Designing a Minibinder for a DUF982 Protein

The target is a DUF982 domain-containing protein from Pseudaminobacter manganicus, or possibly one domain of it. Its site is mostly helical, offering small and nonpolar residues such as proline, valine, cysteine, glycine and isoleucine alongside several charged side chains.

Target sequence: MNRLQFFSSVRVSRGSGHPVEDIENVAEALAFLREWPVGRRGPVYRCAFNCCSAAMAMQMTAEEARKSFTGFARITGLLVDSGTPPLPVGREAKPGTLAH

Starting binder, 92 residues: SEDEAFKKILKELEELAEKGKKKPPEKIEDVFMMFIKLINKATEIAEKGGNRRLAKRLFKIIFKAFKEALKNYDDEEEKERFKIWFKEMIKD

Modelled complex:
């Protein structure tokens, strides 16, 4: 098993009309995080990014990175799991960044 | 033993408390990252001892210290978000 492989995938969806993505390793989690909108990068995003980066540098385990990424996905309402509804949008980023 | 596990975690918490009193972290995520490292250490200790009850006791101590470290932060929404994230890190 690759040391950066997750024991189980983290399933995420950006919302209605978007495909479910299976995040299976640290590199994929980082790729997802790098695509996340800059204006929505709050402190939990930073923690998930830092944990995944540390795992890439072999300073944390892939499982620690998976848990940190899962927490980010849960807070931002991305997580797709055993029927749990997504959390409301905006838990990570505050309303009011919308000018229009 | 349980006593040695507790001593290790308490020593780490004392070091964090002294560090935080001298210079509180400017960013809330830095506080959380320090406690993530403690959670991982406590998990490793409990796994080597095969003692799930020990893990729960260590997590309670760490969570208590975490809340103390956050008392100086004014942003209650951010604290609530980190509480949710903390639960995910200790899930299972």
């Amino acid at each position: 098993m690759n040391r950066l492989q997750f024991f189980s995938s983290v399933r995420v969806s950006r919302g209605s009309g978007h495909p479910v993505e299976d995040i299976e390793n640290v590199a994929e989690a980082l790729a997802f995080l790098r695509e996340w909108p800059v204006g929505r990068r709050g402190p939990v995003y930073r923690c998930a990014f830092n944990c995944c980066s540390a795992a890439m540098a072999m300073q944390m385990t892939a499982e620690e990175a998976r848990k940190s990424f899962t927490g980010f996905a849960r807070i931002t309402g991305l997580l797709v799991d055993s029927g749990t509804p997504p959390l409301p949008v905006g838990r990570e980023a505050k309303p009011g960044t919308l000018a229009h | 033993s349980e006593d040695e596990a507790f001593k290790k975690i308490l020593k780490e918490l004392e070091e964090l408390a002294e560090k935080g009193k001298k210079k509180p972290p400017e960013k809330i995520e830095d506080v959380f990252m320090m406690f993530i490292k403690l959670i991982n250490k406590a998990t490793e200790i409990a796994e080597k001892g095969g003692n799930r009850r020990l893990a729960k006791r260590l997590f309670k101590i760490i969570f208590k210290a975490f809340k103390e470290a956050l008392k100086n932060y004014d942003d209650e929404e951010e604290k609530e978000r980190f509480k949710i994230w903390f639960k995910e890190m200790i899930k299972d």

All structures and effects described here come from computation, and no binding was measured. The starting binder, which has no reliably predicted position on the target, is the first lead. Each round makes replacements in the current lead, and only an improvement is carried forward.

Round 1 makes Trp85→Leu in helix 4. The variant is predicted to bind far more tightly and becomes the current lead. The binder now settles into a defined position, with Leu85 against the target's Cys47, Ser68 and Gly71. Leucine probably fits a space between target helices that is too tight for tryptophan's double ring.

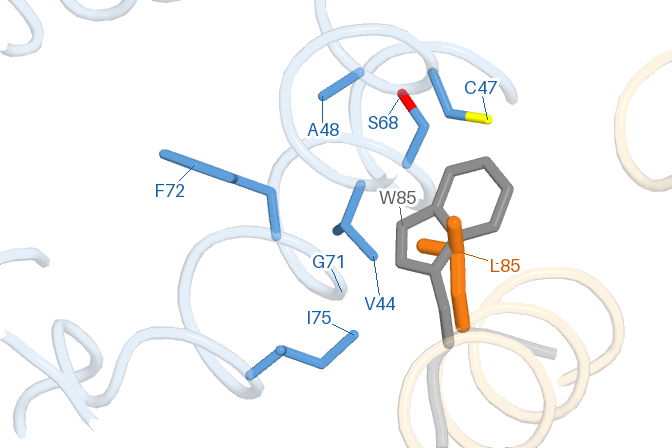
Trp85→Leu near target Cys47, Ser68 and Gly71, with the old side chain gray, the new one orange and target residues blue. In every panel, a dashed line is a polar contact in that particular model; the text goes by what most predictions agree on, which may be fewer bonds.

Round 2 tries Lys37→Ala in helix 2. Of the two designs, the better predicted binder is the current lead, by far. The variant has no dependable placement, although Lys37 makes no consistent contact with the target. The contacts do not explain this loss.

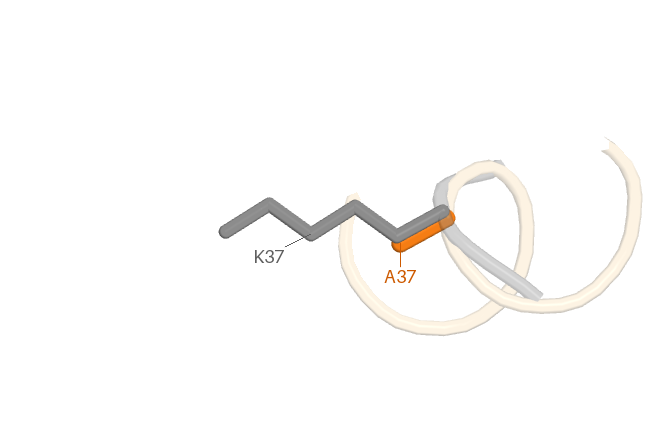
Lys37→Ala, overlaid on the lead's pose, with no target residue close enough to draw.

Round 3 combines Glu29→Ser and Met33→Gln in helix 2 with Glu78→Phe in helix 4. Predicted engagement fades sharply, leaving the docking uncertain. In the lead, Glu29 forms a salt bridge with target Arg46, Met33 lies against target Asn50 and Cys51, and both glutamates touch target Pro43. Losing the charge pair and making position 33 more polar may both contribute.

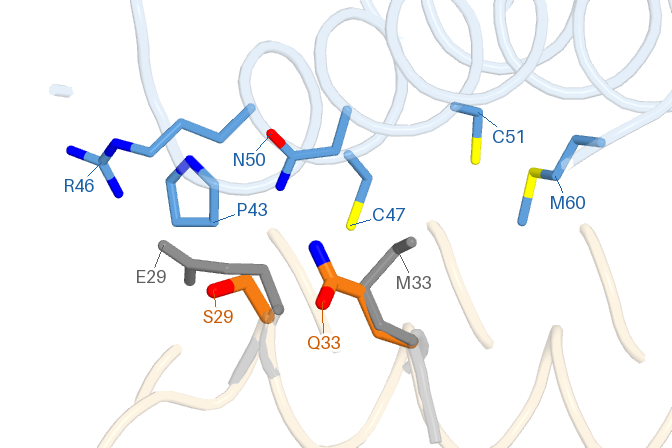
Met33→Gln and Glu29→Ser, overlaid on the lead's pose, near target Arg46, Asn50 and Cys51.

Round 4 introduces Glu29→Ile, Phe32→Ser and Phe82→Gln. The variant is expected to bind much more weakly than the current lead and finds no settled position. Phe32 in helix 2 and Phe82 in helix 4 both cover target Cys47, and Phe82 also reaches target Pro43 and Val44. Polar side chains plausibly suit this oily patch poorly, though the salt-bridging glutamate is removed too.

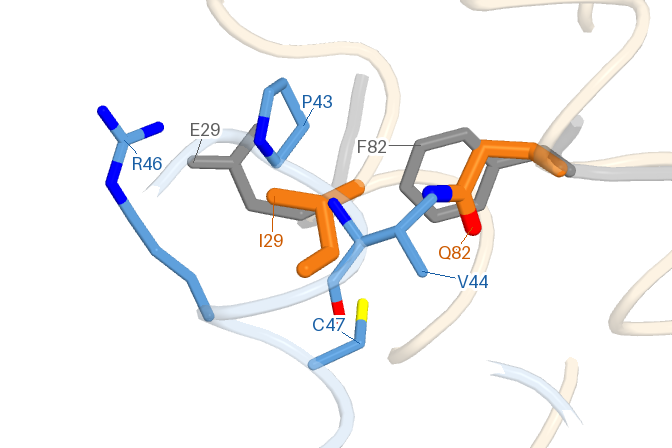
Glu29→Ile and Phe82→Gln, overlaid on the lead's pose, near target Pro43, Val44, Arg46 and Cys47.

Round 5 makes Ile36→Gly, Arg81→Asp and Phe82→Trp. The prediction strongly favors the current lead, and the variant's placement is unreliable. Ile36 in helix 2 rests on the target's loop residue Met60, and Arg81 in helix 4 on target Ile75. Glycine and aspartate offer much less nonpolar surface, while tryptophan may crowd the patch that Phe82 covers.

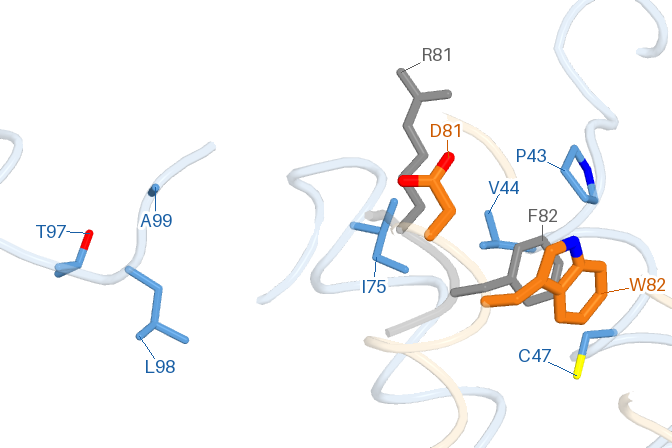
Phe82→Trp and Arg81→Asp near target Pro43, Val44, Cys47 and Ile75.

Round 6 changes helix 4 with Glu77→Leu, Ile84→Trp and Met89→His. Modelled engagement drops steeply, and no clear binding mode remains. Glu77 has no regular target partner, but Ile84 meets target Ile75, and Met89 lies along target Glu64, Lys67 and Ser68. Rigid rings may fit these places less well, although the effects cannot be separated.

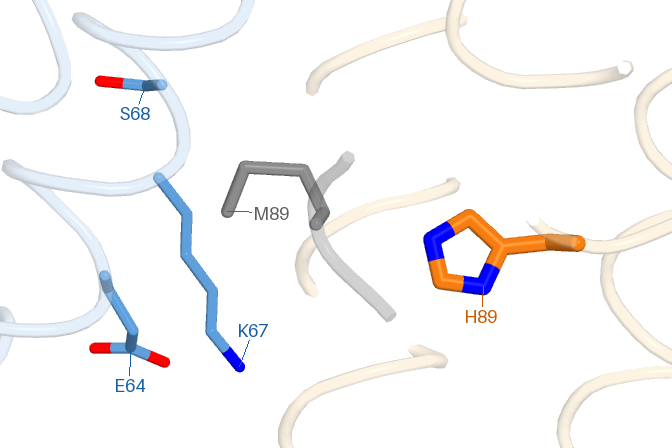
Met89→His, overlaid on the lead's pose, near target Glu64, Lys67 and Ser68.

Round 7 tests Phe32→Gly alone. The variant is predicted to bind more weakly than the current lead. It still docks, but glycine only grazes target Cys47, where the phenyl ring sat firmly. The ring therefore seems useful without being essential to docking, though glycine may also loosen the helix.

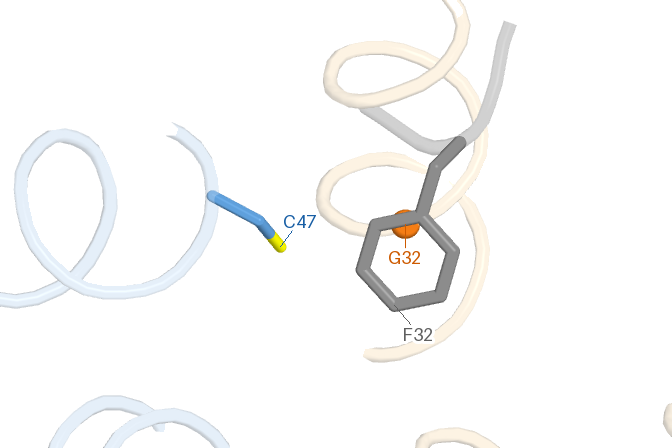
Phe32→Gly beside target Cys47.

Round 8 brings together Phe32→Tyr, Ile84→Thr and Glu88→Phe. The current lead is by far the better predicted binder, and the variant cannot be placed with assurance. Glu88 in helix 4 lies against target Lys67, Thr70 and Gly71 and pairs with target Arg74, a salt bridge that phenylalanine cannot make. The other replacements put hydroxyl groups into nonpolar contacts with target Cys47 and Ile75, which may add to the cost.

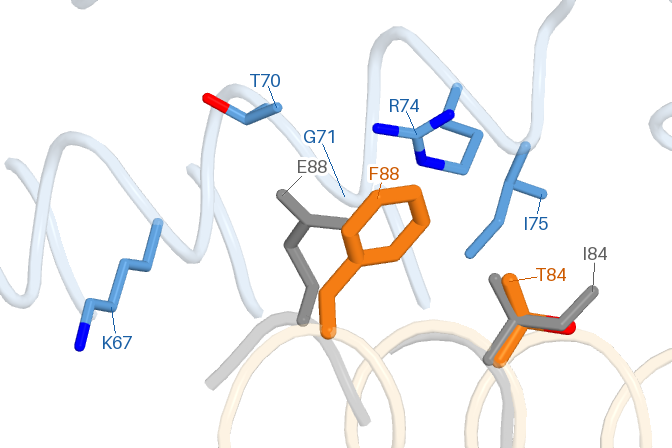
Glu88→Phe and Ile84→Thr, overlaid on the lead's pose, near target Gly71, Arg74 and Ile75.

Round 9 makes Phe32→Leu, Glu78→Lys and Met89→Gln. Engagement is expected to weaken greatly, with the binder's position in doubt. Leucine offers target Cys47 a smaller side chain, lysine reverses the charge beside target Pro43, and glutamine adds polarity where methionine meets target Glu64, Lys67 and Ser68. Since even glycine at 32 allows docking, the other two replacements may be involved.

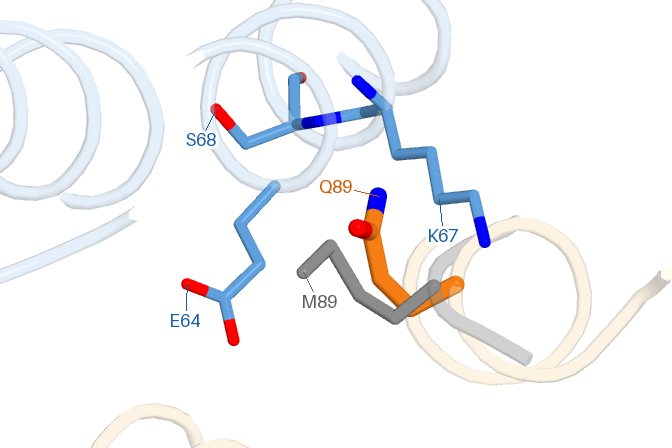
Met89→Gln, overlaid on the lead's pose, near target Glu64, Lys67 and Ser68.

Round 10 tests Ile84→Ala alone. Against the current lead, the variant's computed binding is far weaker, with no trustworthy docking. Alanine's methyl group is probably too short to preserve the contact with target Ile75. The result suggests that the replacements at 84 could have mattered in rounds 6 and 8.

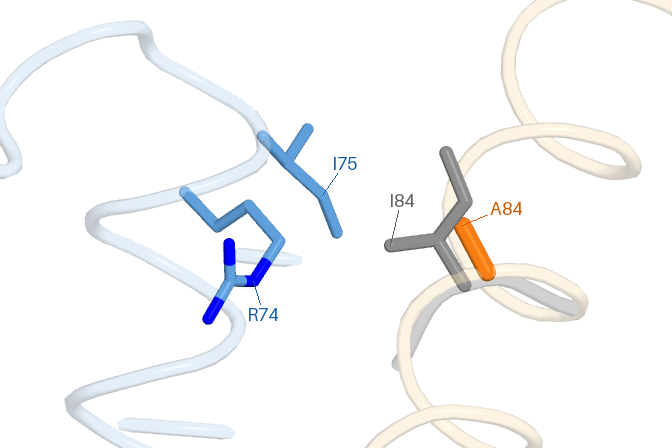
Ile84→Ala, overlaid on the lead's pose, near target Arg74 and Ile75.

Round 11 combines Ile36→Val, Gly50→Asn and Phe82→Met. The better predicted binder is the variant, which becomes the current lead with all three replacements. Val36 keeps the contact with target Met60, and the binder's position 50, in a loop, has no steady contact before or after. Met82 covers target Pro43, Val44 and Cys47 as phenylalanine did. Meanwhile, Arg81 gains a contact with target Val44, and Leu85 with target Ile75. Flexible methionine may let helix 4 seat more closely, but no single replacement can be credited.

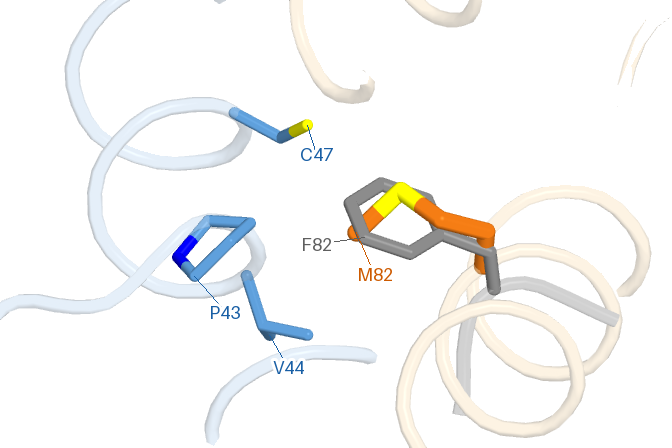
Phe82→Met near target Pro43, Val44 and Cys47.

Round 12 tries Phe32→Leu, Glu78→Gln and Glu88→Ile. Predicted engagement falls markedly, and the binder shifts on the target. Leu32 and Gln78 still touch target Cys47 and Pro43, respectively. Ile88 meets target Gly71, Arg74 and Ile75 but gives up Thr70 and the salt bridge. Binder Arg81, Met82 and Leu85 lose target Val44, Cys47 and Ser68, respectively. The charge pair may help hold helix 4 in register.

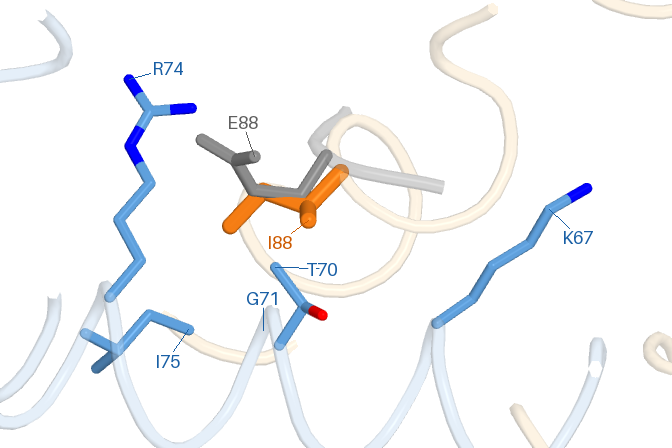
Glu88→Ile, with the earlier binder overlaid on the new pose, near target Gly71, Arg74 and Ile75.

Round 13 makes Glu29→Tyr, Met33→Leu and Glu78→Asp. The variant is predicted to bind far less tightly than the current lead, and its placement is unresolved. Tyrosine cannot form the salt bridge with target Arg46. Branched leucine may fit target Asn50 and Cys51 less well than methionine, and aspartate has less reach toward target Pro43.

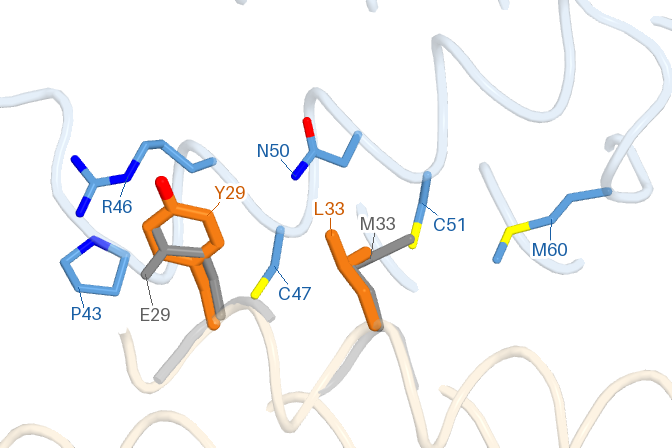
Glu29→Tyr and Met33→Leu, overlaid on the lead's pose, near target Arg46, Asn50 and Cys51.

Round 14 introduces Glu29→Asp, Phe32→Asn and Leu85→Ala. The current lead is the much better binder in the prediction, while the variant has no convincing position. Alanine probably underfills the space Leu85 occupies among target Cys47, Ser68, Gly71 and Ile75. Aspartate may also fall short of target Arg46, and asparagine brings a polar group to target Cys47.

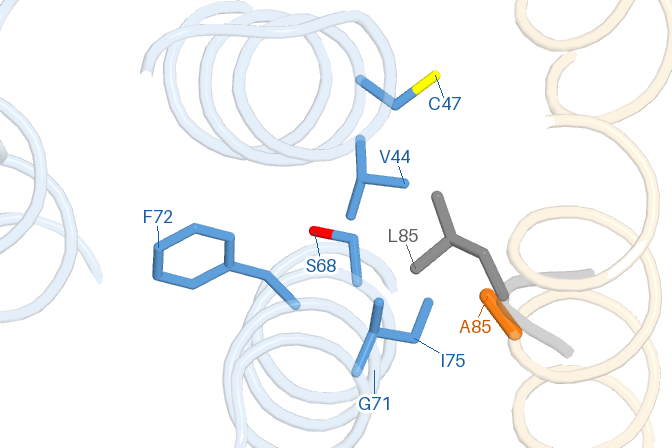
Leu85→Ala, overlaid on the lead's pose, near target Cys47, Ser68, Gly71 and Ile75.

Round 15 tests Glu78→Leu alone. Engagement is expected to remain about steady, so the current lead is kept. Leucine touches target Pro43 as glutamate did, suggesting that this contact needs no charge. Elsewhere, binder Asn40 loses its hydrogen bond to target Glu64, while Arg81 and Met82 lose target Val44 and Pro43, respectively, at little apparent net cost.

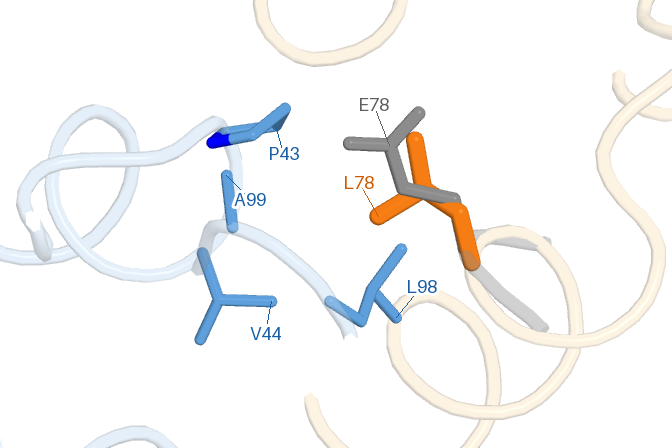
Glu78→Leu near target Pro43 and Val44.

Round 16 makes Glu88→Asp. Compared with the current lead, the variant is predicted to bind far more weakly, with no secure docking. Aspartate keeps the charge but is one methylene shorter. It probably cannot both lie against target Thr70 and Gly71 and reach target Arg74.

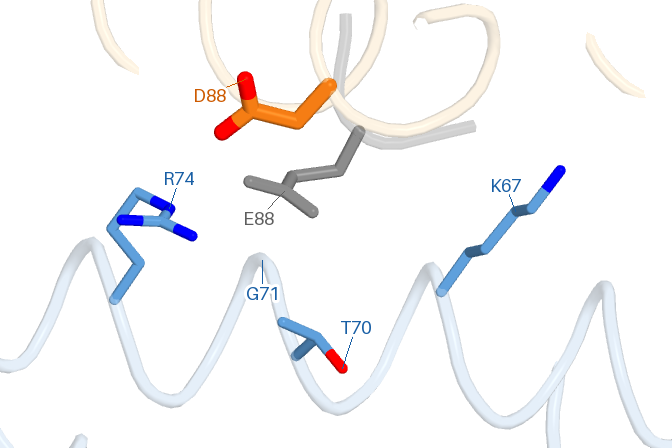
Glu88→Asp, overlaid on the lead's pose, near target Thr70, Gly71 and Arg74.

The best design overall comes from round 11 and carries Ile36→Val, Gly50→Asn, Phe82→Met and Trp85→Leu. Its interface is modelled with confidence, and its predicted binding is far better than that of the start.

Final binder: SEDEAFKKILKELEELAEKGKKKPPEKIEDVFMMFVKLINKATEIAEKGNNRRLAKRLFKIIFKAFKEALKNYDDEEEKERMKILFKEMIKD

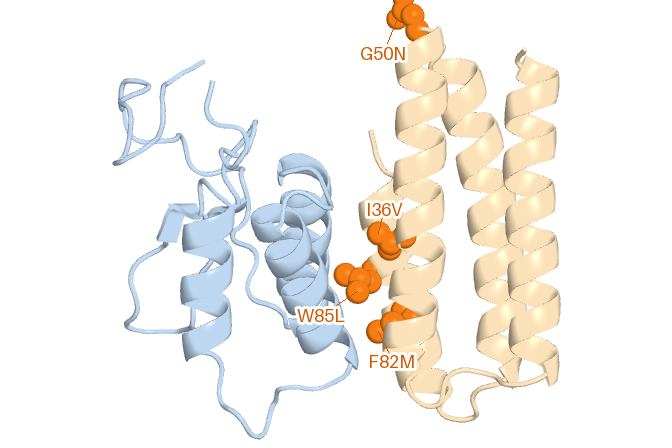
The final complex, with the target pale blue, the binder pale orange and side chains that differ from the start as orange spheres.

For this target, the predictions favor a binder that presents closely fitted nonpolar side chains on helices 2 and 4, flanked by glutamates. The clearest preferences are leucine at 85 for the space around target Cys47 and Gly71, isoleucine at 84 against target Ile75, and glutamate at 88 for target Arg74. Phenylalanine at 32 helps cover target Cys47. Lys37 is also favored, for reasons the contacts leave open.

Less certain, because they change only in combinations, are the binder's Glu29 for target Arg46, Met33 for target Asn50 and Cys51, Val36 for target Met60, Arg81 for target Val44 and Ile75, Met82 for the patch around target Val44, and Met89 along target Glu64, Lys67 and Ser68. Position 78 accepts glutamate or leucine. The predictions argue against tryptophan at 85, stripping back the side chains at 32, 37 or 84, and shortening the acid at 88. More tentatively, they discourage removing either salt bridge or making the nonpolar contacts polar.